The starting design is an 81-residue minibinder, two helices behind a proline-rich loop, with no confident placement on its target, a WXG100 family type VII secretion protein from Blautia. Every structure and effect on binding here is computed, judged from a model of the interface rather than measured.

Target: MAENEVEVNLNALCEDIEKLQAAVQQMDDKVKNVFDAVGELGRMWEGPEKEGFLRQIESDYQSCQEMCEILRDLIGGLTYAEGEYRKCEQRIDDLVEAVRI

Starting binder: MPPPPFRKDDPDSNEEAMRYFKDVLRDLLREMEEARDILRRLRESARRIRPDADGDEDGEREFEELARRFRRKFARLLSLL

The two are predicted to dock like this:
């Protein structure tokens, strides 16, 4: 039945949402580690390319944070869609119970 | 895991720290590709459940553009280090 196929797809959707949440957290952690390491390098590293390297990394830090924010927004939309489909399933179950009576 | 300390009077420590930078950058690039693959699967699954689902086009396009830009920038940075 189509409703059973939808229920199976919802479980797969939920698993992939969780995987995406974990990937975003890993990206956050690695972005923070890069920025912390750049801070330490900036205090101790000397060389002719230092300023250009540090400027590029600092500029890219904000863009990496934006990328993580885009993913969080997408996760929010997918999580909302999952919740709406589960509510629809509950309304169908309630209707079936009401008809049986 | 914390990054190794940087010491300008210790060349071996600085080489180790630079290797750590390269590894973190490679890991970040790998995570971006994994997220892209997950998003593609999620979009396909959502389309089967709700064919008129939107919001996925704009956010996915913006993510793809940023991921492509960062892959090029970080690959060039890795070649310099």
């Amino acid at each position: 039945m189509a409703e059973n196929e939808v229920e199976v797809n919802l479980n797969a959707l939920c698993e992939d949402i969780e995987k995406l949440q974990a990937a975003v957290q890993q990206m956050d952690d690695k972005v923070k580690n890069v920025f912390d390491a750049v801070g330490e390098l900036g205090r101790m590293w000397e060389g002719p390319e230092k300023e250009g390297f540090l400027r590029q990394i600092e500029s890219d830090y904000q863009s990496c944070q934006e990328m993580c924010e885009i993913l969080r927004d997408l996760i929010g939309g997918l999580t909302y869609a999952e919740g709406e489909y589960r509510k629809c399933e509950q309304r169908i179950d309630d209707l079936v119970e009401a008809v049986r009576i | 895991m914390p990054p190794p300390p940087f010491r300008k009077d210790d060349p071996d420590s600085n080489e180790e720290a630079m290797r750590y930078f390269k590894d973190v950058l490679r890991d970040l690039l790998r995570e971006m590709e994994e997220a892209r693959d997950i998003l593609r699967r999620l979009r396909e699954s959502a389309r089967r459940i709700r064919p008129d689902a939107d919001g996925d086009e704009d956010g996915e396009r913006e993510f793809e553009e940023l991921a492509r830009r960062f892959r090029r920038k970080f690959a060039r940075l890795l070649s310099l280090l």

Mutations are always the binder's, and each trial is compared with the working design, the best so far.

## Trial 1

Q: Binder Phe21, Val24, Ala35 and Ile49 have no reliable contacts. Is F21V+V24P+A35F+I49M expected to enhance or reduce affinity?

A: Neither, so the start remains the working design. Val21 meets target Val38, Phe35 meets Leu20 and Leu71, and Met49 meets Val6. Pro24 finds no steady partner and may strain its helix, offsetting that packing.

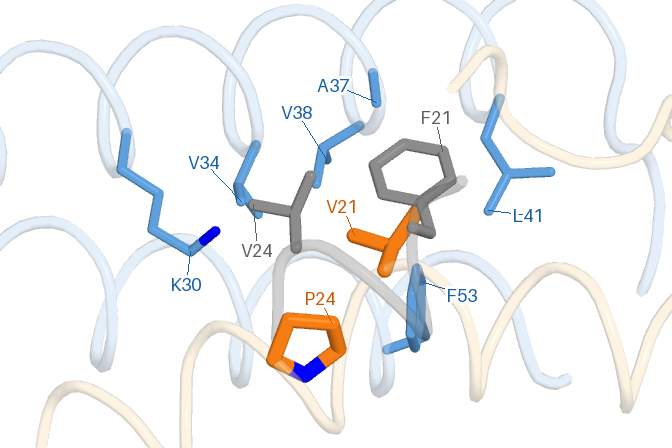
F21V and V24P near target Val34, Val38 and Leu41, with old side chains gray, new ones orange and target residues blue. Each close-up shows one of several predicted models, with close polar atoms joined by dashes; a bond that most other predictions lack is treated as absent in the text.

## Trial 2

Q: Binder Lys8 and Leu77 also lack defined partners. Does K8R+L77A favour or disfavour binding?

A: It is predicted to disfavour binding. The binder still has no reliable placement, so contacts cannot explain why.

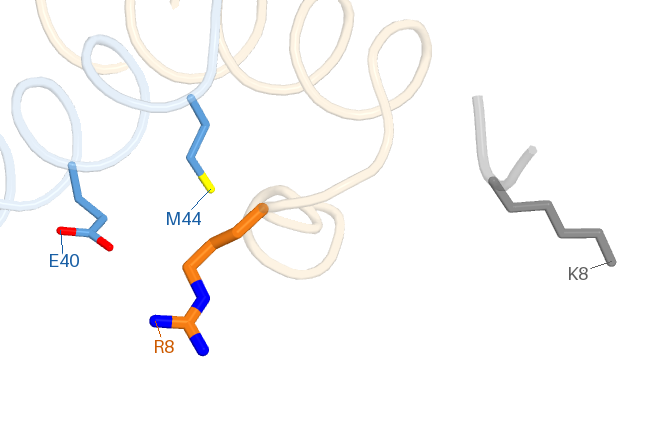
K8R near target Glu40 and Met44, with the old binder overlaid on the new pose.

## Trial 3

Q: Binder Pro5, Met18 and Ala46 have no established contacts. Should we expect P5H+M18L+A46Y to leave binding intact or change it?

A: The prediction changes greatly for the better, and this becomes the working design. His5 forms a backbone hydrogen bond with target Glu46, Leu18 grazes Leu41, and Tyr46 lies against Ala81 and Tyr85. Holds at both ends may settle the binder, though no mutation is isolated.

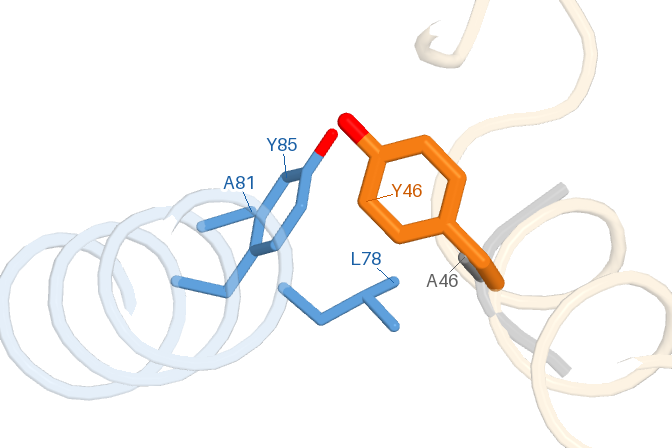
A46Y beside target Leu78, Ala81 and Tyr85.

## Trial 4

Q: Binder Phe6 rests on target Leu41, Met44 and Trp45, Ala35 grazes the Leu20 patch, Phe63 meets Met67 and Leu71, and Phe70 spans Asp60 to Met67. Does F6Y+A35L+F63Y+F70M disrupt association?

A: Yes, severely in the model, and the binder sits differently. Tyr6 hydrogen-bonds to target Glu40, Leu35 meets Leu20 and Leu71, Tyr63 grazes Asn9 and Leu13, and Met70 lands on Asp16. Altering three packed phenylalanines probably undermines the earlier arrangement.

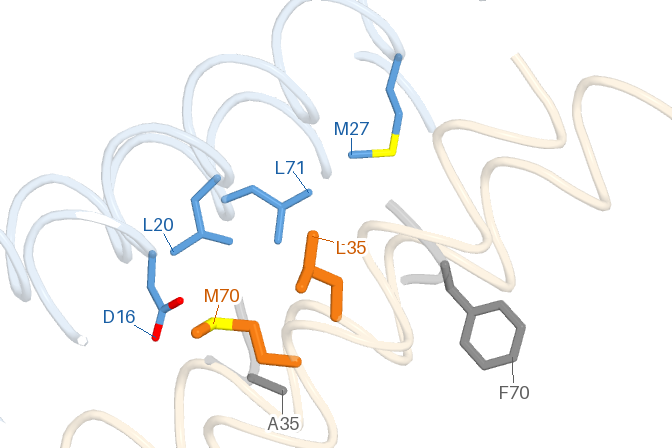
F70M and A35L with target Asp16, Leu20 and Leu71, the old binder overlaid on the new pose.

## Trial 5

Q: Binder His5 hydrogen-bonds to target Glu46, while Arg7 salt-bridges it and bonds to the Arg43 and Met44 backbone. Met32 touches target Met67, and Glu60 touches Leu74. Is H5V+R7D+M32L+E60Y a gain-of-binding variant?

A: No, the predicted loss is large. Leu32 and Tyr60 keep those partners, but Val5 and Asp7 only skim the target. An acid replacing arginine near target Glu46 plausibly releases the loop.

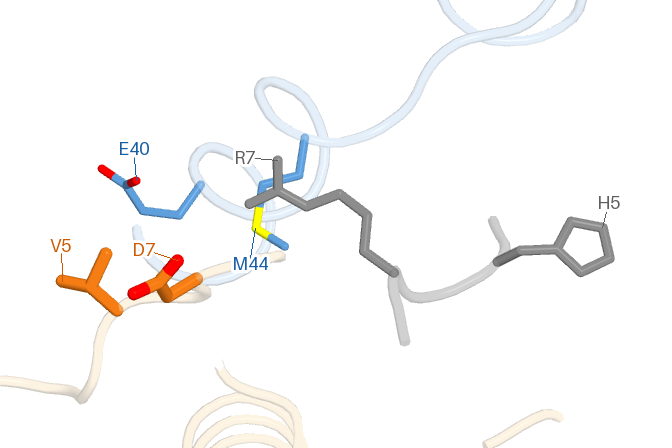
R7D and H5V near target Glu40 and Met44, the old binder overlaid on the new pose.

## Trial 6

Q: Binder Glu31 lies against target Gln26 and Met27, and Ser45 brushes Leu13. Does E31I+S45E strengthen binding?

A: No, predicted binding weakens. Ile31 adds target Ala23, and Glu45 meets Ala12, Leu13 and the like-charged Asp16. The binder's distant loop loses backbone bonds at His5 and Arg7, which may outweigh the added packing.

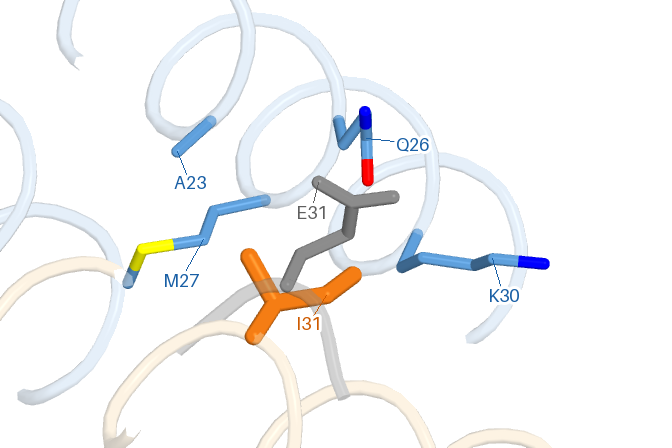
E31I among target Ala23, Gln26, Met27 and Lys30.

## Trial 7

Q: Binder Leu28 sits on target Lys30 and Val31, and Ala53 skims Tyr85. Is L28V+A53L expected to enhance or reduce affinity?

A: It is expected to reduce it sharply, leaving no reliable placement. Valine may be too short to replace leucine here, although A53L could contribute.

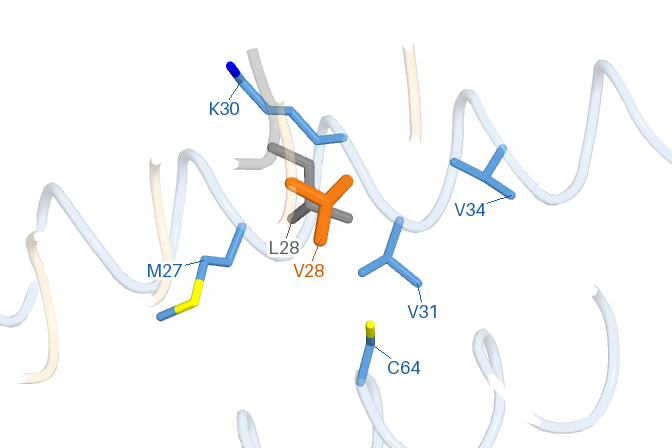
L28V near target Met27, Lys30 and Val31.

## Trial 8

Q: Binder Asn14 and Ala17 touch target Met44, Asp27 touches Lys30, and Phe63 meets Met67 and Leu71. Does N14G+A17M+D27G+F63L favour or disfavour binding?

A: It strongly disfavours predicted binding, and the placement becomes uncertain. Two glycines could loosen the first helix while the smaller Leu63 sacrifices packing.

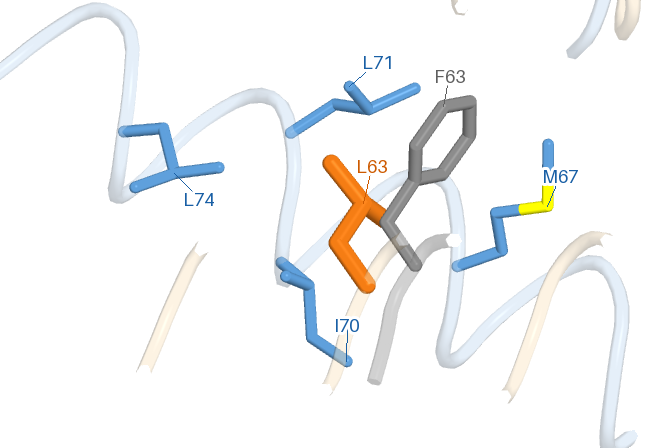
F63L near target Met67, Leu71 and Leu74.

## Trial 9

Q: Binder Ser13 grazes target Met44, Ala35 the Leu20 patch, and Ser45 Leu13. Asp58 has no steady partner. Should we expect S13A+A35I+S45E+D58R to leave binding intact or change it?

A: The prediction improves, giving a new working design. Ile35 nestles against target Ala23, Met27 and Leu71, while Glu45 sits as in trial 6. Ala13 and Arg58 add no contacts, but binder Glu31 now salt-bridges target Lys30. Filling that hydrophobic patch may help, though Phe35 and Leu35 brought no gain in their combinations.

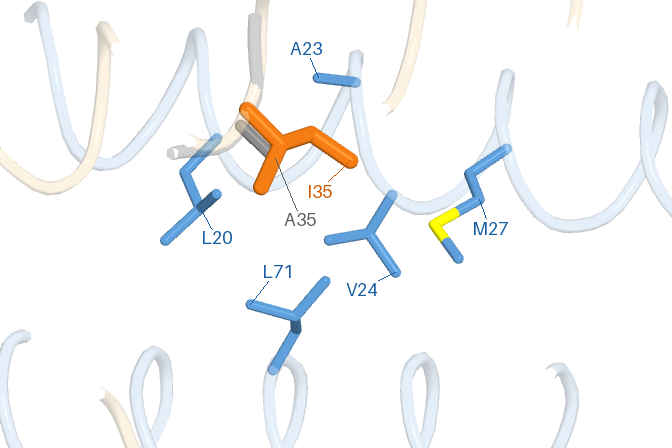
A35I among target Leu20, Ala23, Met27 and Leu71.

## Trial 10

Q: Binder Asn14 touches target Met44, and Glu16 has no steady partner. Ile49 meets target Asn9, Leu10, Leu13 and Tyr85, while Phe74 meets Ile57 and Asp60. Does N14G+E16A+I49L+F74L disrupt association?

A: Yes, modelled association weakens. Gly14 and Leu74 only skim the target, Leu49 loses target Leu13, and Ala16 stays free. These thinner contacts probably add up.

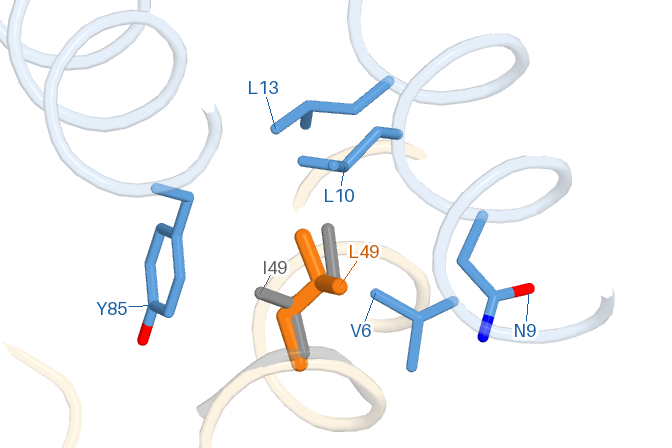
I49L near target Asn9, Leu10, Leu13 and Tyr85.

## Trial 11

Q: Binder Arg7 salt-bridges target Glu46, Asn14 touches Met44, and Leu77 touches Phe53. Is R7K+N14G+L77F a gain-of-binding variant?

A: No, it is predicted to lose binding. Phe77 adds target Gln56 and Ile57, but Lys7 lacks the salt bridge and Gly14 only grazes Leu41 and Met44. Keeping a positive charge apparently does not guarantee the same pairing.

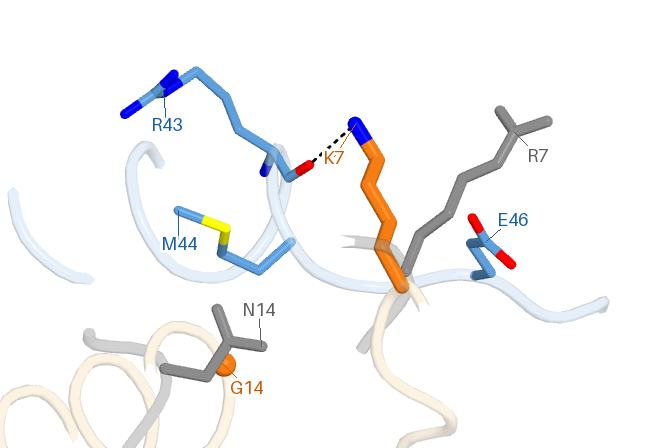
R7K and N14G beside target Arg43, Met44 and Glu46.

## Trial 12

Q: Binder Phe21 covers target Ala37, Val38 and Leu41, Leu25 brushes Val34, and Glu45 lies near Asp16. Does F21W+L25Y+E45R strengthen binding?

A: No, predicted binding is far weaker, with no dependable placement. Two larger rings may crowd this surface, masking any benefit from putting a positive charge near target Asp16.

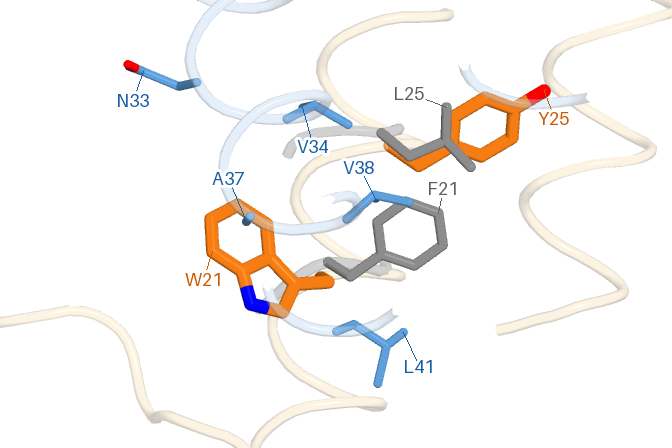
F21W and L25Y near target Val34, Ala37, Val38 and Leu41.

## Trial 13

Q: Binder Glu31 touches target Gln26 and Met27 and salt-bridges Lys30, while Arg69 has no steady partner. Is E31I+R69G expected to enhance or reduce affinity?

A: It is expected to reduce it. Ile31 keeps the packing without the salt bridge, and Gly69, still unpartnered, may soften its helix. E31I also accompanied a loss in trial 6, before that bridge existed, so the bridge may be only part of the explanation.

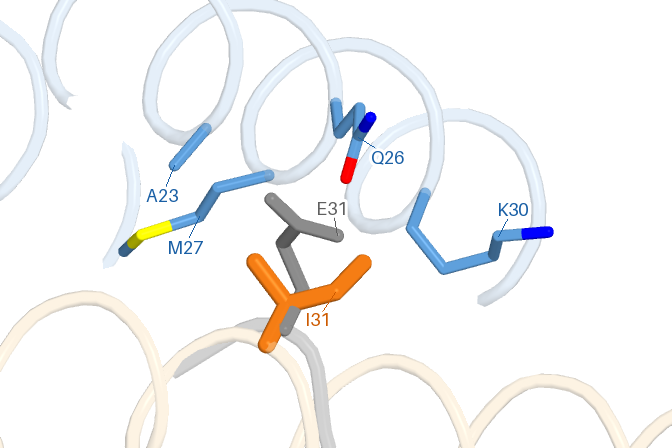
E31I beside target Gln26, Met27 and Lys30.

## Trial 14

Q: Binder Ala17 touches target Met44, Arg50 rests on Tyr85, and Leu25 and Ala67 graze Val34 and Met67 respectively. Does A17L+L25I+R50L+A67F favour or disfavour binding?

A: It heavily disfavours predicted binding. Leu17 adds target Leu41, Ile25 meets Val34, Leu50 moves to Ala81, and Phe67 only brushes Met67. Binder Leu42 loses target Ile17 and Leu78, and binder Asp27 loses its Lys30 salt bridge, suggesting that added bulk disturbs the fit elsewhere.

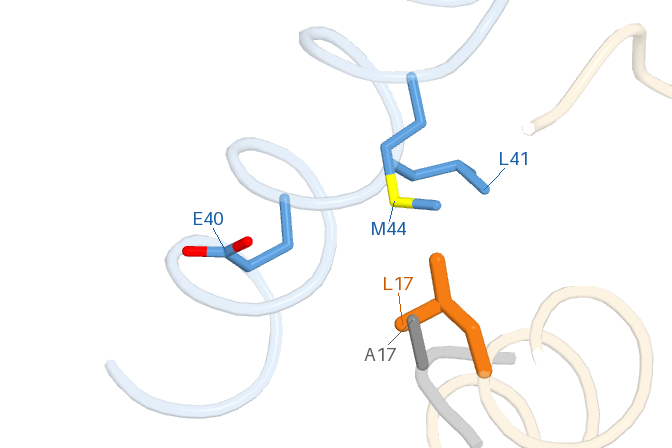
A17L near target Glu40, Leu41 and Met44.

## Trial 15

Q: Binder Ile49 meets target Asn9, Leu10, Leu13 and Tyr85, and Glu62 grazes Ile70. Should we expect I49L+E62N to leave binding intact or change it?

A: The prediction worsens, and the binder shifts. Leu49 keeps only target Tyr85, Asn62 has no steady partner, and the loop loses backbone bonds. As in trial 10, leucine seems to fit less well than isoleucine.

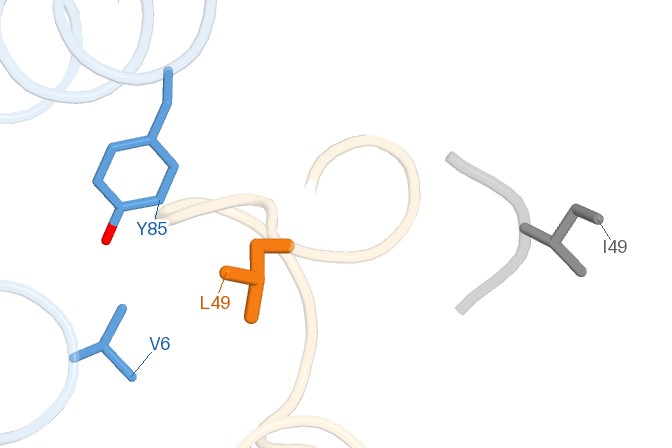
I49L with target Val6 and Tyr85, the old binder overlaid on the new pose.

## Trial 16

Q: Binder Val24 touches target Asn33 and Val34, and Gly59 skims Ile70 and Leu74. Does V24R+G59I disrupt association?

A: No, modelled association improves, and both mutations are kept. Arg24 retains those partners, while Ile59 reaches target Gly77 and Leu78. Replacing glycine plausibly adds packing and steadies the helix, though neither mutation is tested alone.

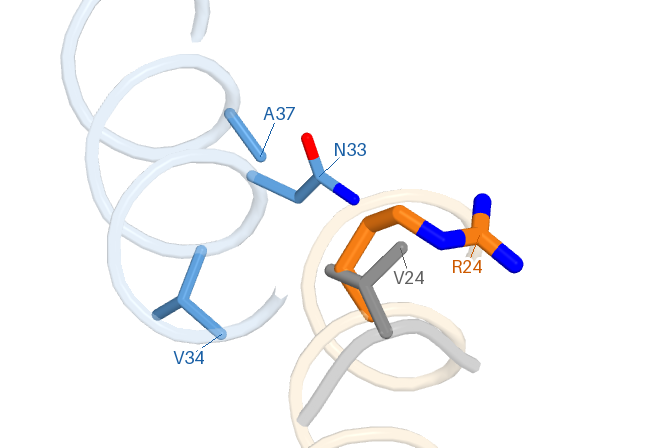
V24R beside target Asn33, Val34 and Ala37.

## The overall best design

Trial 16 gives the best design, P5H+S13A+M18L+V24R+A35I+S45E+A46Y+D58R+G59I. Its predicted binding is far better than the start's, and its interface is confidently modelled.

Final binder: MPPPHFRKDDPDANEEALRYFKDRLRDLLREMEEIRDILRRLREEYRRIRPDADGDERIEREFEELARRFRRKFARLLSLL

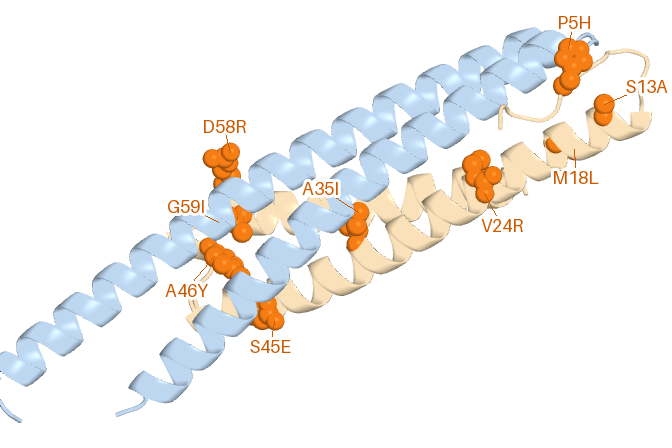
The final complex, target pale blue and binder pale orange, with side chains that differ from the start as orange spheres.

## What the target wants

The predictions favour two helices laying hydrophobic side chains along the target's helical face. On the first, binder Phe21 covers target Val34 to Leu41, Leu28 meets Val31, Ile35 and Leu39 meet Leu20 and Leu71, Leu42 and Tyr46 meet Leu78, and Ile49 meets Leu10 and Tyr85. On the second, Ile59, Phe63, Leu66 and Phe70 cover the target from Met67 to Leu78. Binder Phe6, Asn14 and Ala17 gather around target Met44.

Complementary charges flank this core. Binder Glu31 pairs with target Lys30, Arg41 with Asp16, Arg58 with Asp73, Arg69 with Glu66, and Lys73 and Arg76 with Asp60.

Since mutations always come in groups, the cautions are inferences. The predictions favour avoiding new glycines in helices, extra bulk at binder positions 17 and 21, smaller side chains at 28, isoleucine at 31, leucine at 49, and replacement of Arg7 or the packed phenylalanines.